Researcher: A loop tyrosine stands out at this site, near two phenylalanines and a leucine. It belongs to a DUF1987 domain-containing protein from a Bacteroidota bacterium, possibly one domain of the full chain.

The target sequence is MELLRIESTKFTPGILLDPHTHVLEFYGFSLPENAIEFYDPVIHWIANYKNKILSMSAFPNIHVIFKFSYFNSSSLRKIIEIFGHFSELYHKGVPITISWQYDSEDLSMAESGKEIGEIAKIPVTLVAYN

The starting design, an 89-residue minibinder, is SKREEERRRIRKELRELVEKGKFDEFRKRVLEIVEEVGEATPSEREVFELFFEGMKIYAKKGKPLDELFDDLMLFLFRVLDRLRRKRAR

Computed backbone of the complex, before any changes:
């Protein structure tokens, strides 16, 4: 399967999903005009990636990195869907880690990462910057 | 509660400005509401400005503002809660 790259805009996040290095990155601002239109292609890619990983004889180490500056309510619902696929990988024994990076002055963002991980039942490592 | 009543009053006041197309007054009033409680962080100010820009873009395109407005209110009240916790010790 091919790498998925979406360049960030002022209002939409940058997304880089590399199926060869197994590094999955989400960053920037998420205020898409239509969260379904923006995220559903990303979610479909992740679902296919998950199925490919689960079909392998040996699981790779997967590193997921979130570095959002802000995301709205419709984006949150899609982020939780994405976490659902990561949670399935985790519970089926795939060595997947989720790094939730946040500005040290933005404790609300840190709490969001913690809460999403609790909802999705997958460990989230909170990483402060600045 | 008193806090829920305050949020209802703020939401009503700000919605009227948006409905009348008074986006410069809306921006000014949102920032005034924050300044009455404390000082927003640089990151919080950036998010407010993205919302203000987004609302003008949607208005120009004739797109509904309801979702952007609701998201901004949630963000505003989160900022106010943070500022009040800091002042309370």
């Amino acid at each position: 399967m091919e790498l998925l790259r979406i360049e960030s805009t002022k209002f939409t996040p940058g997304i880089l999903l590399d199926p060869h290095t197994h590094v999955l990155e989400f960053y920037g601002f998420s205020l898409p005009e239509n969260a379904i239109e923006f995220y559903d292609p990303v979610i479909h890619w992740i679902a296919n990636y998950k199925n490919k990983i689960l079909s392998m004889s040996a699981f790779p180490n997967i590193h997921v990195i979130f570095k959002f500056s802000y995301f709205n309510s419709s984006s949150l619902r899609k982020i939780i869907e994405i976490f659902g696929h990561f949670s399935e990988l985790y519970h089926k024994g795939v060595p997947i880690t989720i790094s939730w990076q946040y500005d040290s002055e933005d404790l609300s963002m840190a709490e969001s990462g913690k809460e999403i991980g609790e909802i999705a039942k997958i460990p989230v490592t909170l990483v402060a910057y600045n | 509660s008193k806090r829920e009543e305050e949020r209802r009053r703020i939401r009503k006041e700000l919605r009227e400005l948006v409905e009348k197309g008074k986006f410069d007054e809306f921006r000014k009033r949102v920032l005034e509401i924050v300044e009455e409680v404390g000082e927003a962080t640089p990151s919080e100010r950036e998010v407010f400005e993205l919302f203000f820009e987004g609302m003008k873009i949607y208005a120009k395109k004739g797109k509904p503002l309801d979702e952007l407005f609701d998201d901004l209110m949630l963000f505003l009240f989160r900022v106010l809660d943070r500022l009040r916790r800091k002042r309370a010790r």

How do they meet?

Modeller: All structures and binding effects here are model predictions, not experimental findings. The binder's helix 3 lies across target K10, F11, F29, L31, E33 and that tyrosine, Y70. Helix 4 reaches target Y70, N72 and S108. Each round mutates the best design so far, the parent sequence.

Researcher: What does F51->W + K63->R do to the binder?

Modeller: It is predicted to weaken binding greatly. In the parent sequence, F51 in helix 3 rests against target L31 and Y70, and loop residue K63 forms a salt bridge with target E33. The variant cannot be placed reliably. Arginine keeps the charge, so tryptophan's bulk is the likelier problem, though neither mutation is isolated.

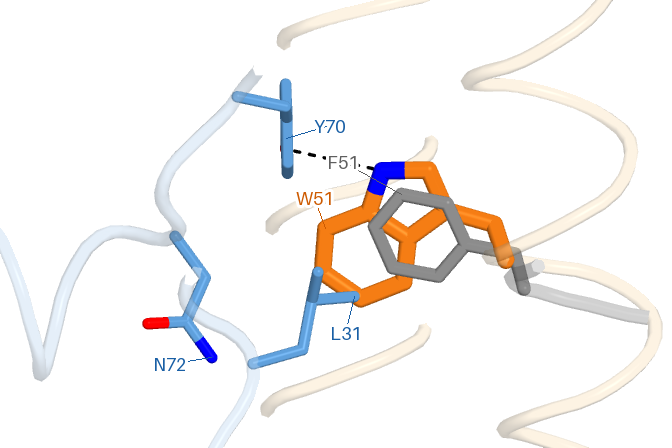
F51->W near target L31, Y70 and N72, with the old side chain gray, the new one orange and target residues blue. Throughout, dashed lines are the polar contacts of just the one model drawn; only those that persist from model to model count as bonds in the text.

Researcher: And P42->E + L50->Y + K63->Y?

Modeller: The modelled interaction gets much weaker, and the binder sits differently. L50, in helix 3, nestles against target K10, F11 and F29. Tyrosine there meets F11 and L31 instead, hydrogen bonding to the L31 backbone. Y63 gives up the E33 salt bridge, and E42 loses proline's faint touch on target E105 from helix 3. The polar ring at 50 may not fit leucine's space.

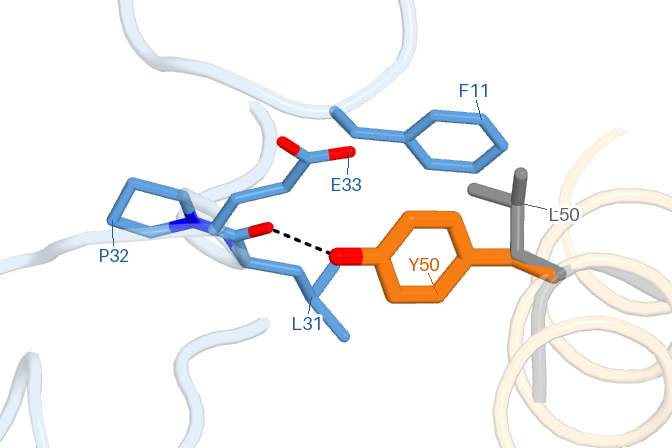
L50->Y near target F11, L31, P32 and E33, with the old binder laid onto the new pose.

Researcher: What about T41->R + F51->Q?

Modeller: This pair is expected to enhance affinity, and it becomes the parent sequence. Loop residue T41 only grazes target E105, whereas the long, positive arginine forms a salt bridge with it. Q51 trades hydrophobic contact with L31 and Y70 for a hydrogen bond to Y70. In helix 4, binder E67 gains a salt bridge with target R77, and D71 moves its hydrogen bond from target N72 to the S73 backbone. Either mutation could be responsible.

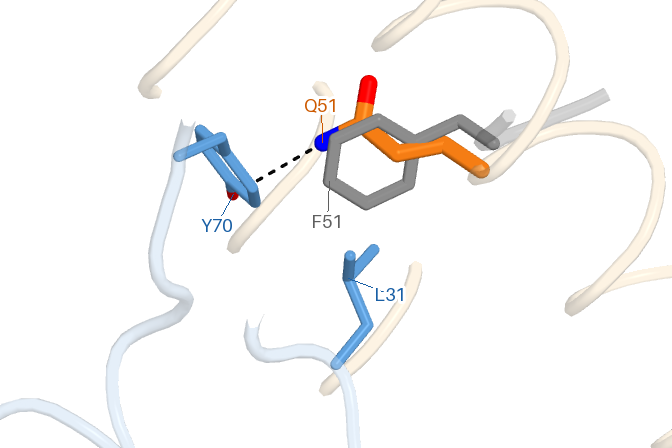
F51->Q beside target L31 and Y70.

Researcher: How does E46->K + F75->H fare?

Modeller: Predicted binding is essentially unchanged, so the parent sequence stays. Position 46, in helix 3, leans on target F29 with either charge. In helix 4, the smaller, more polar histidine loses most of F75's contact with Y70. Meanwhile binder R41 gains a salt bridge with target D103, and L50 reaches L31, so gains and losses may cancel.

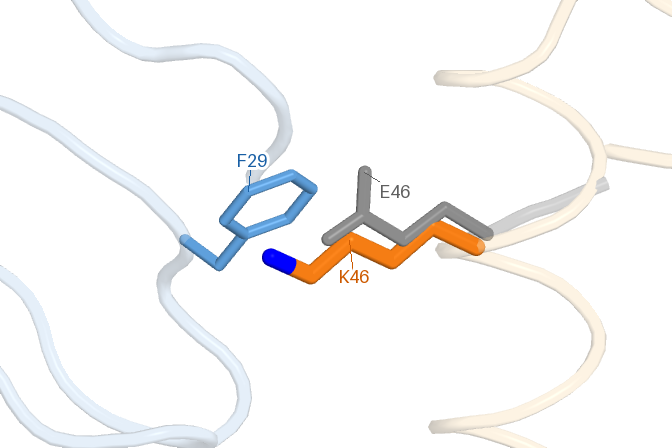
E46->K beside target F29.

Researcher: What happens with R41->G + L50->R?

Modeller: The predicted effect is strongly negative. Glycine has no side chain to reach E105. R50 keeps F11, hydrogen bonds to the L31 backbone and pairs with E33, but leaves K10 and F29. These new polar contacts apparently cannot repay what the two positions lose.

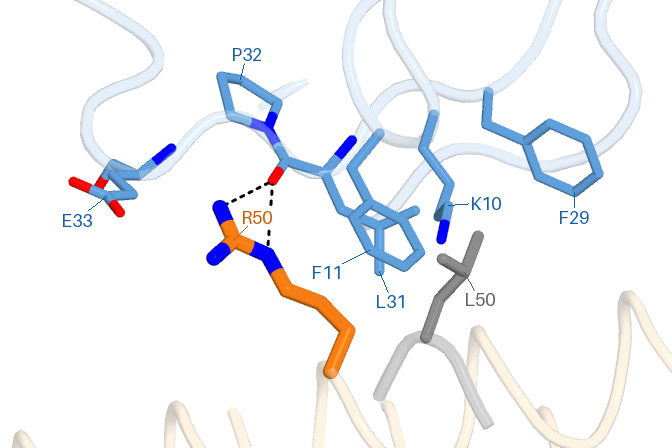
L50->R among target K10, F11, F29, L31, P32 and E33.

Researcher: Take E46->K + V47->T + D81->E.

Modeller: Together they are predicted to strengthen binding, and all three enter the parent sequence. K46 still lies against F29, and T47 in helix 3 meets Y70 as the similarly shaped valine does. Position 81, in helix 4, has no lasting target contact before or after. Binder R41 switches its salt bridge from E105 to D103, L50 adds L31, and D71 draws away from N72. The D103 and L31 contacts also accompany the earlier E46->K, hinting that lysine encourages them, but the credit remains shared.

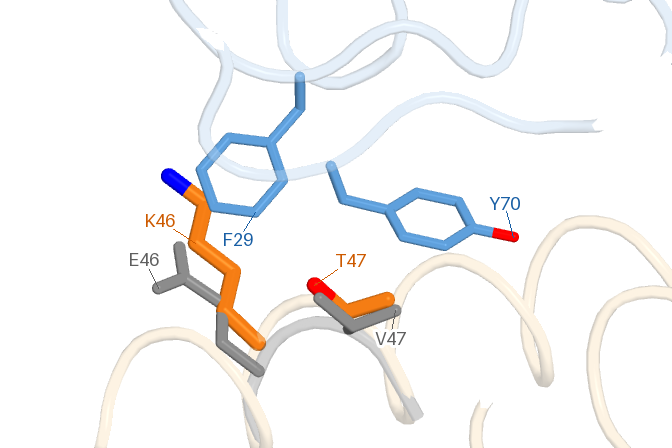
V47->T and E46->K beside target Y70 and F29.

Researcher: What comes of K63->L + R82->H?

Modeller: They are expected to reduce affinity. In the parent sequence, K63 pairs with target E33, and R82 in helix 4 with target E105. Leucine and the mostly neutral histidine only brush those glutamates, while R41 shifts its packing from D103 to target D106. Losing the charge pairs plausibly explains the decline.

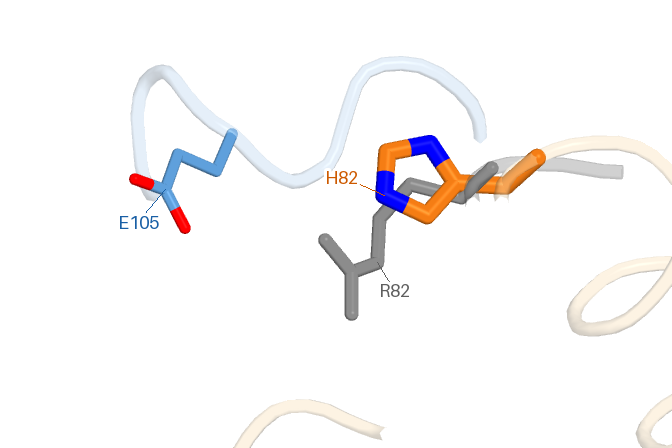
R82->H beside target E105.

Researcher: And L50->N + E53->D?

Modeller: Predicted binding weakens sharply, with no dependable placement of the binder. L50 normally sits among K10, F11, F29 and L31, while its helix 3 neighbour E53 lies along K10 and F11 and forms a salt bridge with K10. Asparagine is probably too polar for that patch, and aspartate may be too short despite its matching charge.

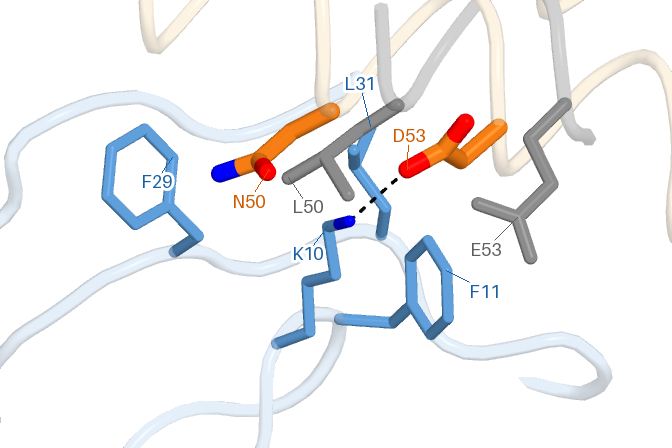
L50->N and E53->D near target K10, F11, F29 and L31.

Researcher: How about L50->I + E53->G + K86->A?

Modeller: The modelled interaction gets far weaker, and the binding position is uncertain. Isoleucine is hydrophobic like leucine, but branches closer to the backbone. Glycine removes the partner for K10 and can loosen a helix, while alanine cannot make the salt bridge from K86, in helix 4, to E105. With those losses alongside it, isoleucine cannot be judged separately.

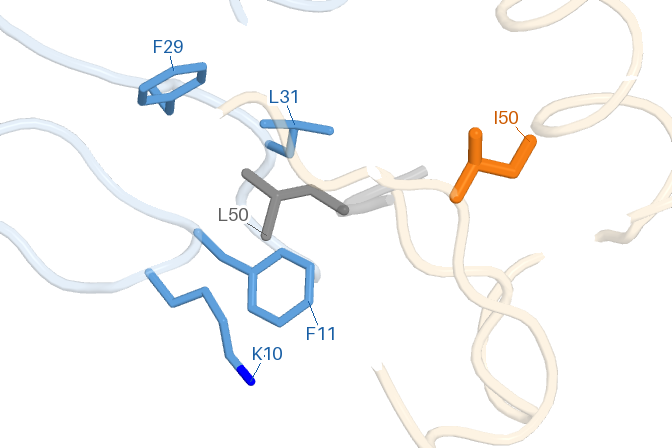
L50->I near target K10, F11, F29 and L31, with the variant laid onto the earlier design's pose.

Researcher: What does K46->L + D71->N + F75->Y give?

Modeller: A large negative predicted effect. L46 keeps F29, and Y75 keeps Y70. N71 preserves aspartate's hydrogen bonds to S73 and adds contact with N72, though without the charge. Elsewhere, binder Q51 trades its Y70 hydrogen bond for simple packing, L50 leaves L31, and R41 no longer rests against D103. The mutated residues' own contacts do not explain such a drop, so these indirect shifts may matter.

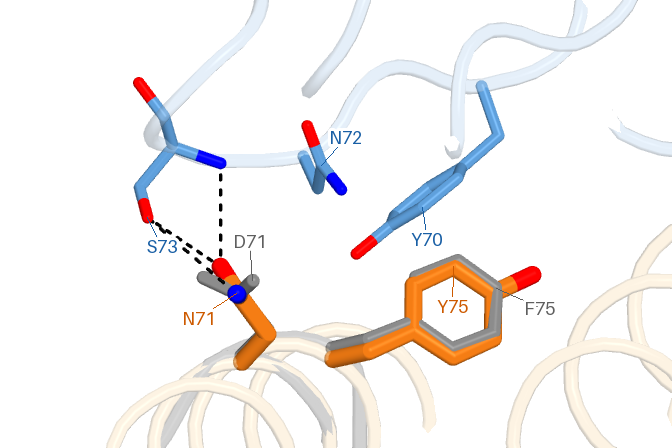
D71->N and F75->Y near target Y70, N72 and S73.

Researcher: What about R41->T + K86->A?

Modeller: That is expected to reduce affinity greatly. Restoring threonine gives up the D103 salt bridge and leaves only a glancing contact with E105, which A86 cannot reach. Binder R82 also loses its E105 salt bridge, L50 loses L31, and E67 loses a hydrogen bond to S73. This acidic stretch of the target seems to need long, positive partners.

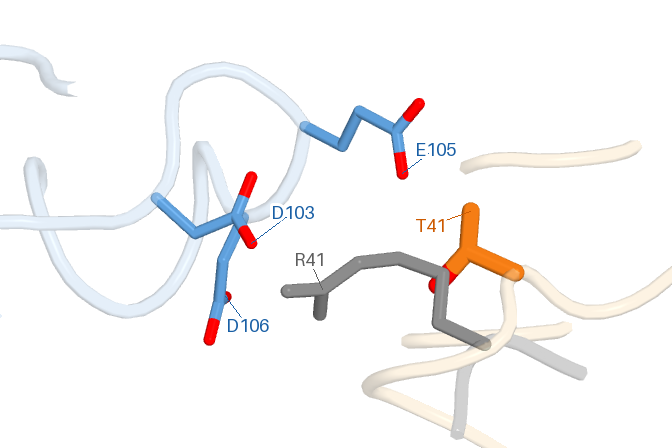
R41->T near target D103, E105 and D106.

Researcher: And K46->A + L50->F + Y58->S?

Modeller: These are predicted to weaken binding severely, and no credible arrangement emerges. Alanine offers F29 less surface than lysine, and phenylalanine may crowd leucine's site. Y58, in helix 3, lies against target E33 and hydrogen bonds to its backbone, a reach serine probably lacks. Any of these could contribute.

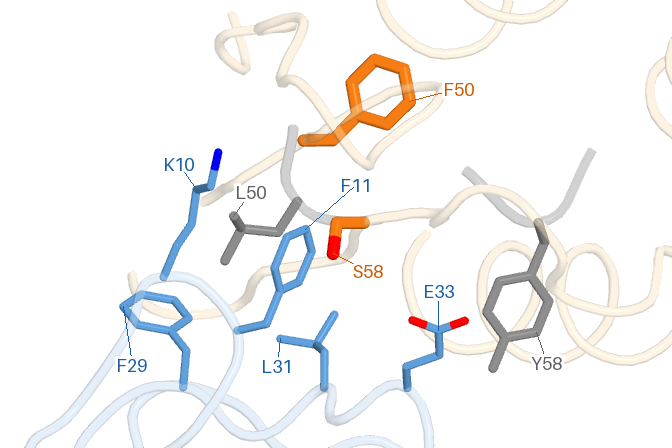
L50->F and Y58->S near target K10, F11, F29, L31 and E33, with the variant laid onto the earlier design's pose.

Researcher: How does K46->E + K86->E turn out?

Modeller: The modelled interaction gets much weaker. E46 still touches F29, but E86 loses lysine's salt bridge with E105 and may be repelled by it. Binder R82 lets go of E105 too, L50 leaves L31, and D71 loses its hydrogen bond to the S73 backbone. Added negative charge plausibly suits this largely acidic site poorly.

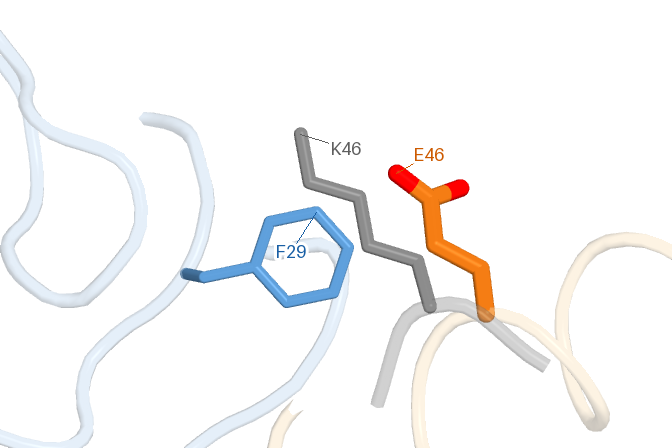
K46->E beside target F29.

Researcher: What is the effect of R41->K + E53->Y?

Modeller: The predicted effect is heavily negative, leaving the binder's position unresolved. Lysine keeps the charge facing D103 but lacks arginine's broad hydrogen-bonding tip. Tyrosine cannot replace E53's salt bridge with K10, and adds bulk beside F11. Whether lysine alone would serve remains open.

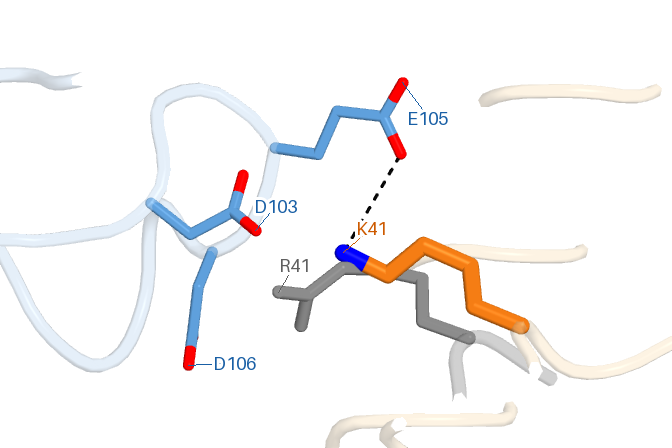
R41->K near target D103, E105 and D106.

Researcher: Consider K46->W + L50->F + R78->S.

Modeller: The combination is expected to reduce affinity sharply, and the complex cannot be modelled with confidence. Large rings at 46 and 50 may compete for room around F29, which both original residues touch. R78, in helix 4, only skims target S108 in the parent sequence, so serine removes little direct contact.

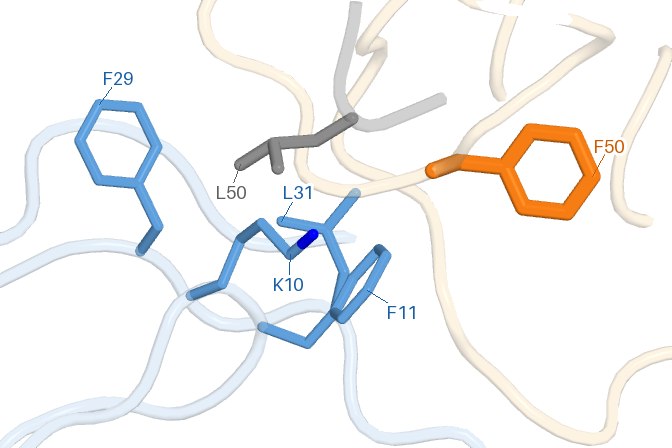
L50->F near target K10, F11, F29 and L31, with the variant laid onto the earlier design's pose.

Researcher: And R41->H + L50->W?

Modeller: Binding is predicted to weaken greatly, with no trustworthy placement. Histidine is shorter than arginine and usually uncharged, making it a poor partner for D103. Tryptophan may be too large for leucine's niche by F11 and F29.

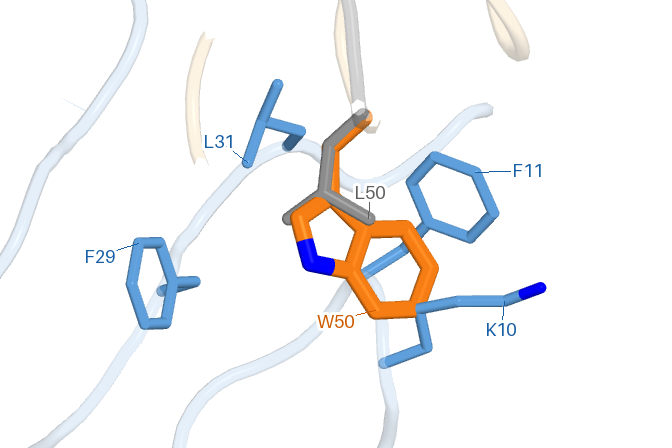
L50->W near target K10, F11, F29 and L31, with the variant laid onto the earlier design's pose.

Researcher: What of R41->E + L50->M?

Modeller: The modelled interaction gets far weaker, and the binder finds no settled position. Glutamate would put negative charge where arginine meets D103 and E105. Methionine is a mild, flexible substitute for leucine against the hydrophobic patch, so the charge reversal is the stronger suspect, though this is unproven.

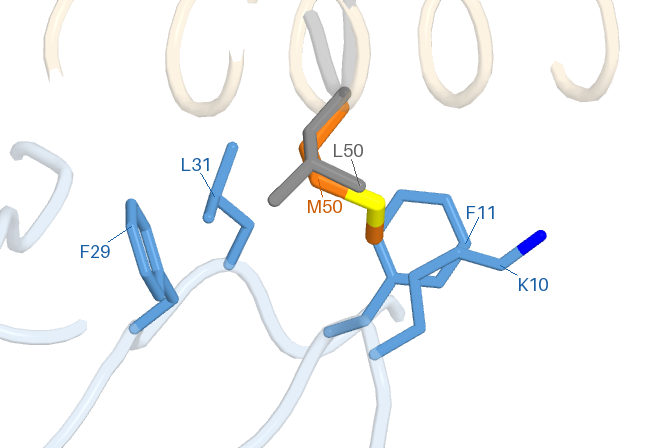
L50->M near target K10, F11, F29 and L31, with the variant laid onto the earlier design's pose.

Researcher: How does R41->Q + S43->K do?

Modeller: The predicted effect is very negative, and the binding geometry is unclear. Glutamine can hydrogen bond but cannot form arginine's salt bridge with D103. S43, in helix 3, just grazes F29, and a long lysine there might get in the way.

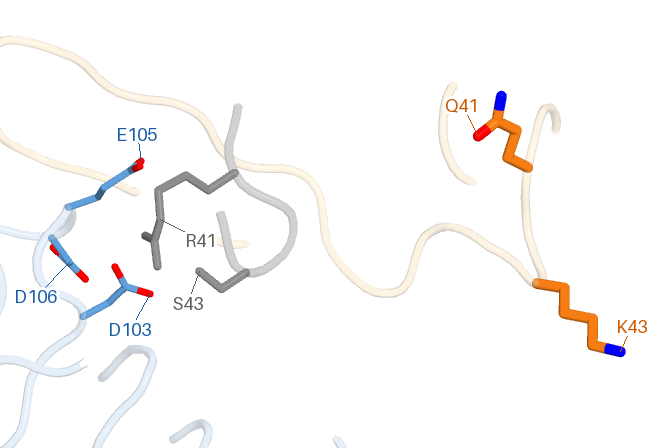
R41->Q and S43->K, with target D103, E105 and D106 drawn and the variant laid onto the earlier design's pose.

Researcher: And K61->R + E67->D + R82->G?

Modeller: They are expected to reduce affinity by a wide margin. R61, in helix 3, keeps lysine's salt bridge with E33. The shorter D67 loses both the S73 hydrogen bond and the R77 salt bridge, and G82 loses E105. Binder R41 shifts its packing from D103 to D106, and R78 gains a hydrogen bond to S108. The losses along helix 4 probably dominate.

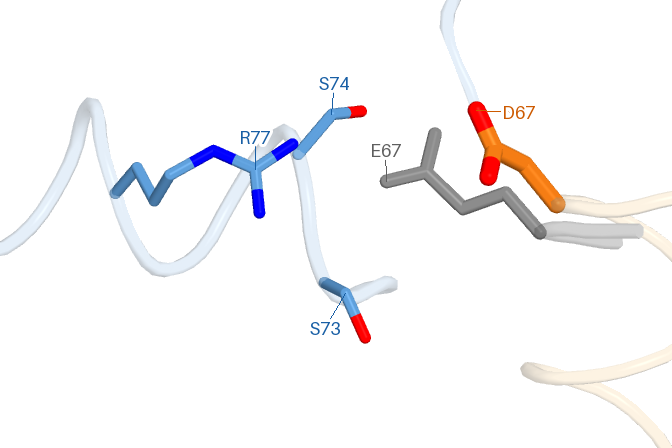
E67->D near target S73, S74 and R77.

Researcher: Which design comes out best overall?

Modeller: The one carrying T41->R + E46->K + V47->T + F51->Q + D81->E. Its predicted binding is far stronger than the starting design's, and its interface is modelled with confidence.

Its sequence is SKREEERRRIRKELRELVEKGKFDEFRKRVLEIVEEVGEARPSERKTFELQFEGMKIYAKKGKPLDELFDDLMLFLFRVLERLRRKRAR

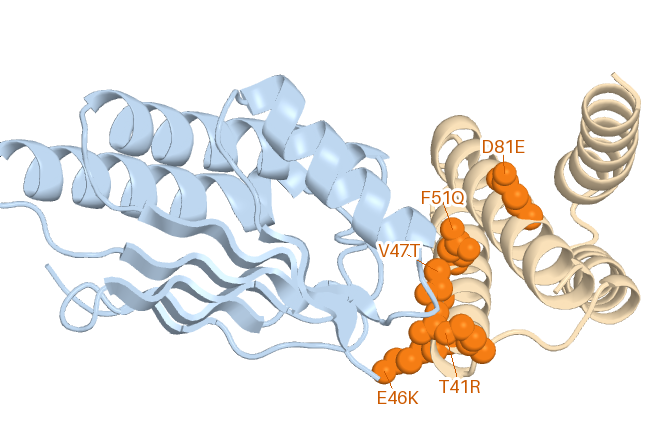
The whole final complex, with the target pale blue, the binder pale orange and side chains that differ from the start as orange spheres.

Researcher: So what does this target want from a binder?

Modeller: The predictions favor a compact hydrophobic centre surrounded by matched charges, although every round combines mutations, so individual preferences are inferences. Binder L50 fits target K10, F11, F29 and L31, with I57 against F11 and K46 against F29. Target Y70 suits packing from T47 and F75 plus a hydrogen bond from Q51.

Long, positive side chains are favored at binder 41, 82 and 86, facing target D103 and E105, and at 61 and 63, facing E33 alongside Y58. Acidic side chains suit binder 53, for target K10, and 67 and 71, for R77 and S73.

The predictions argue against bulky or polar replacements for L50, shortening E53 or E67, and removing or reversing the positive charges that face the target's acidic residues.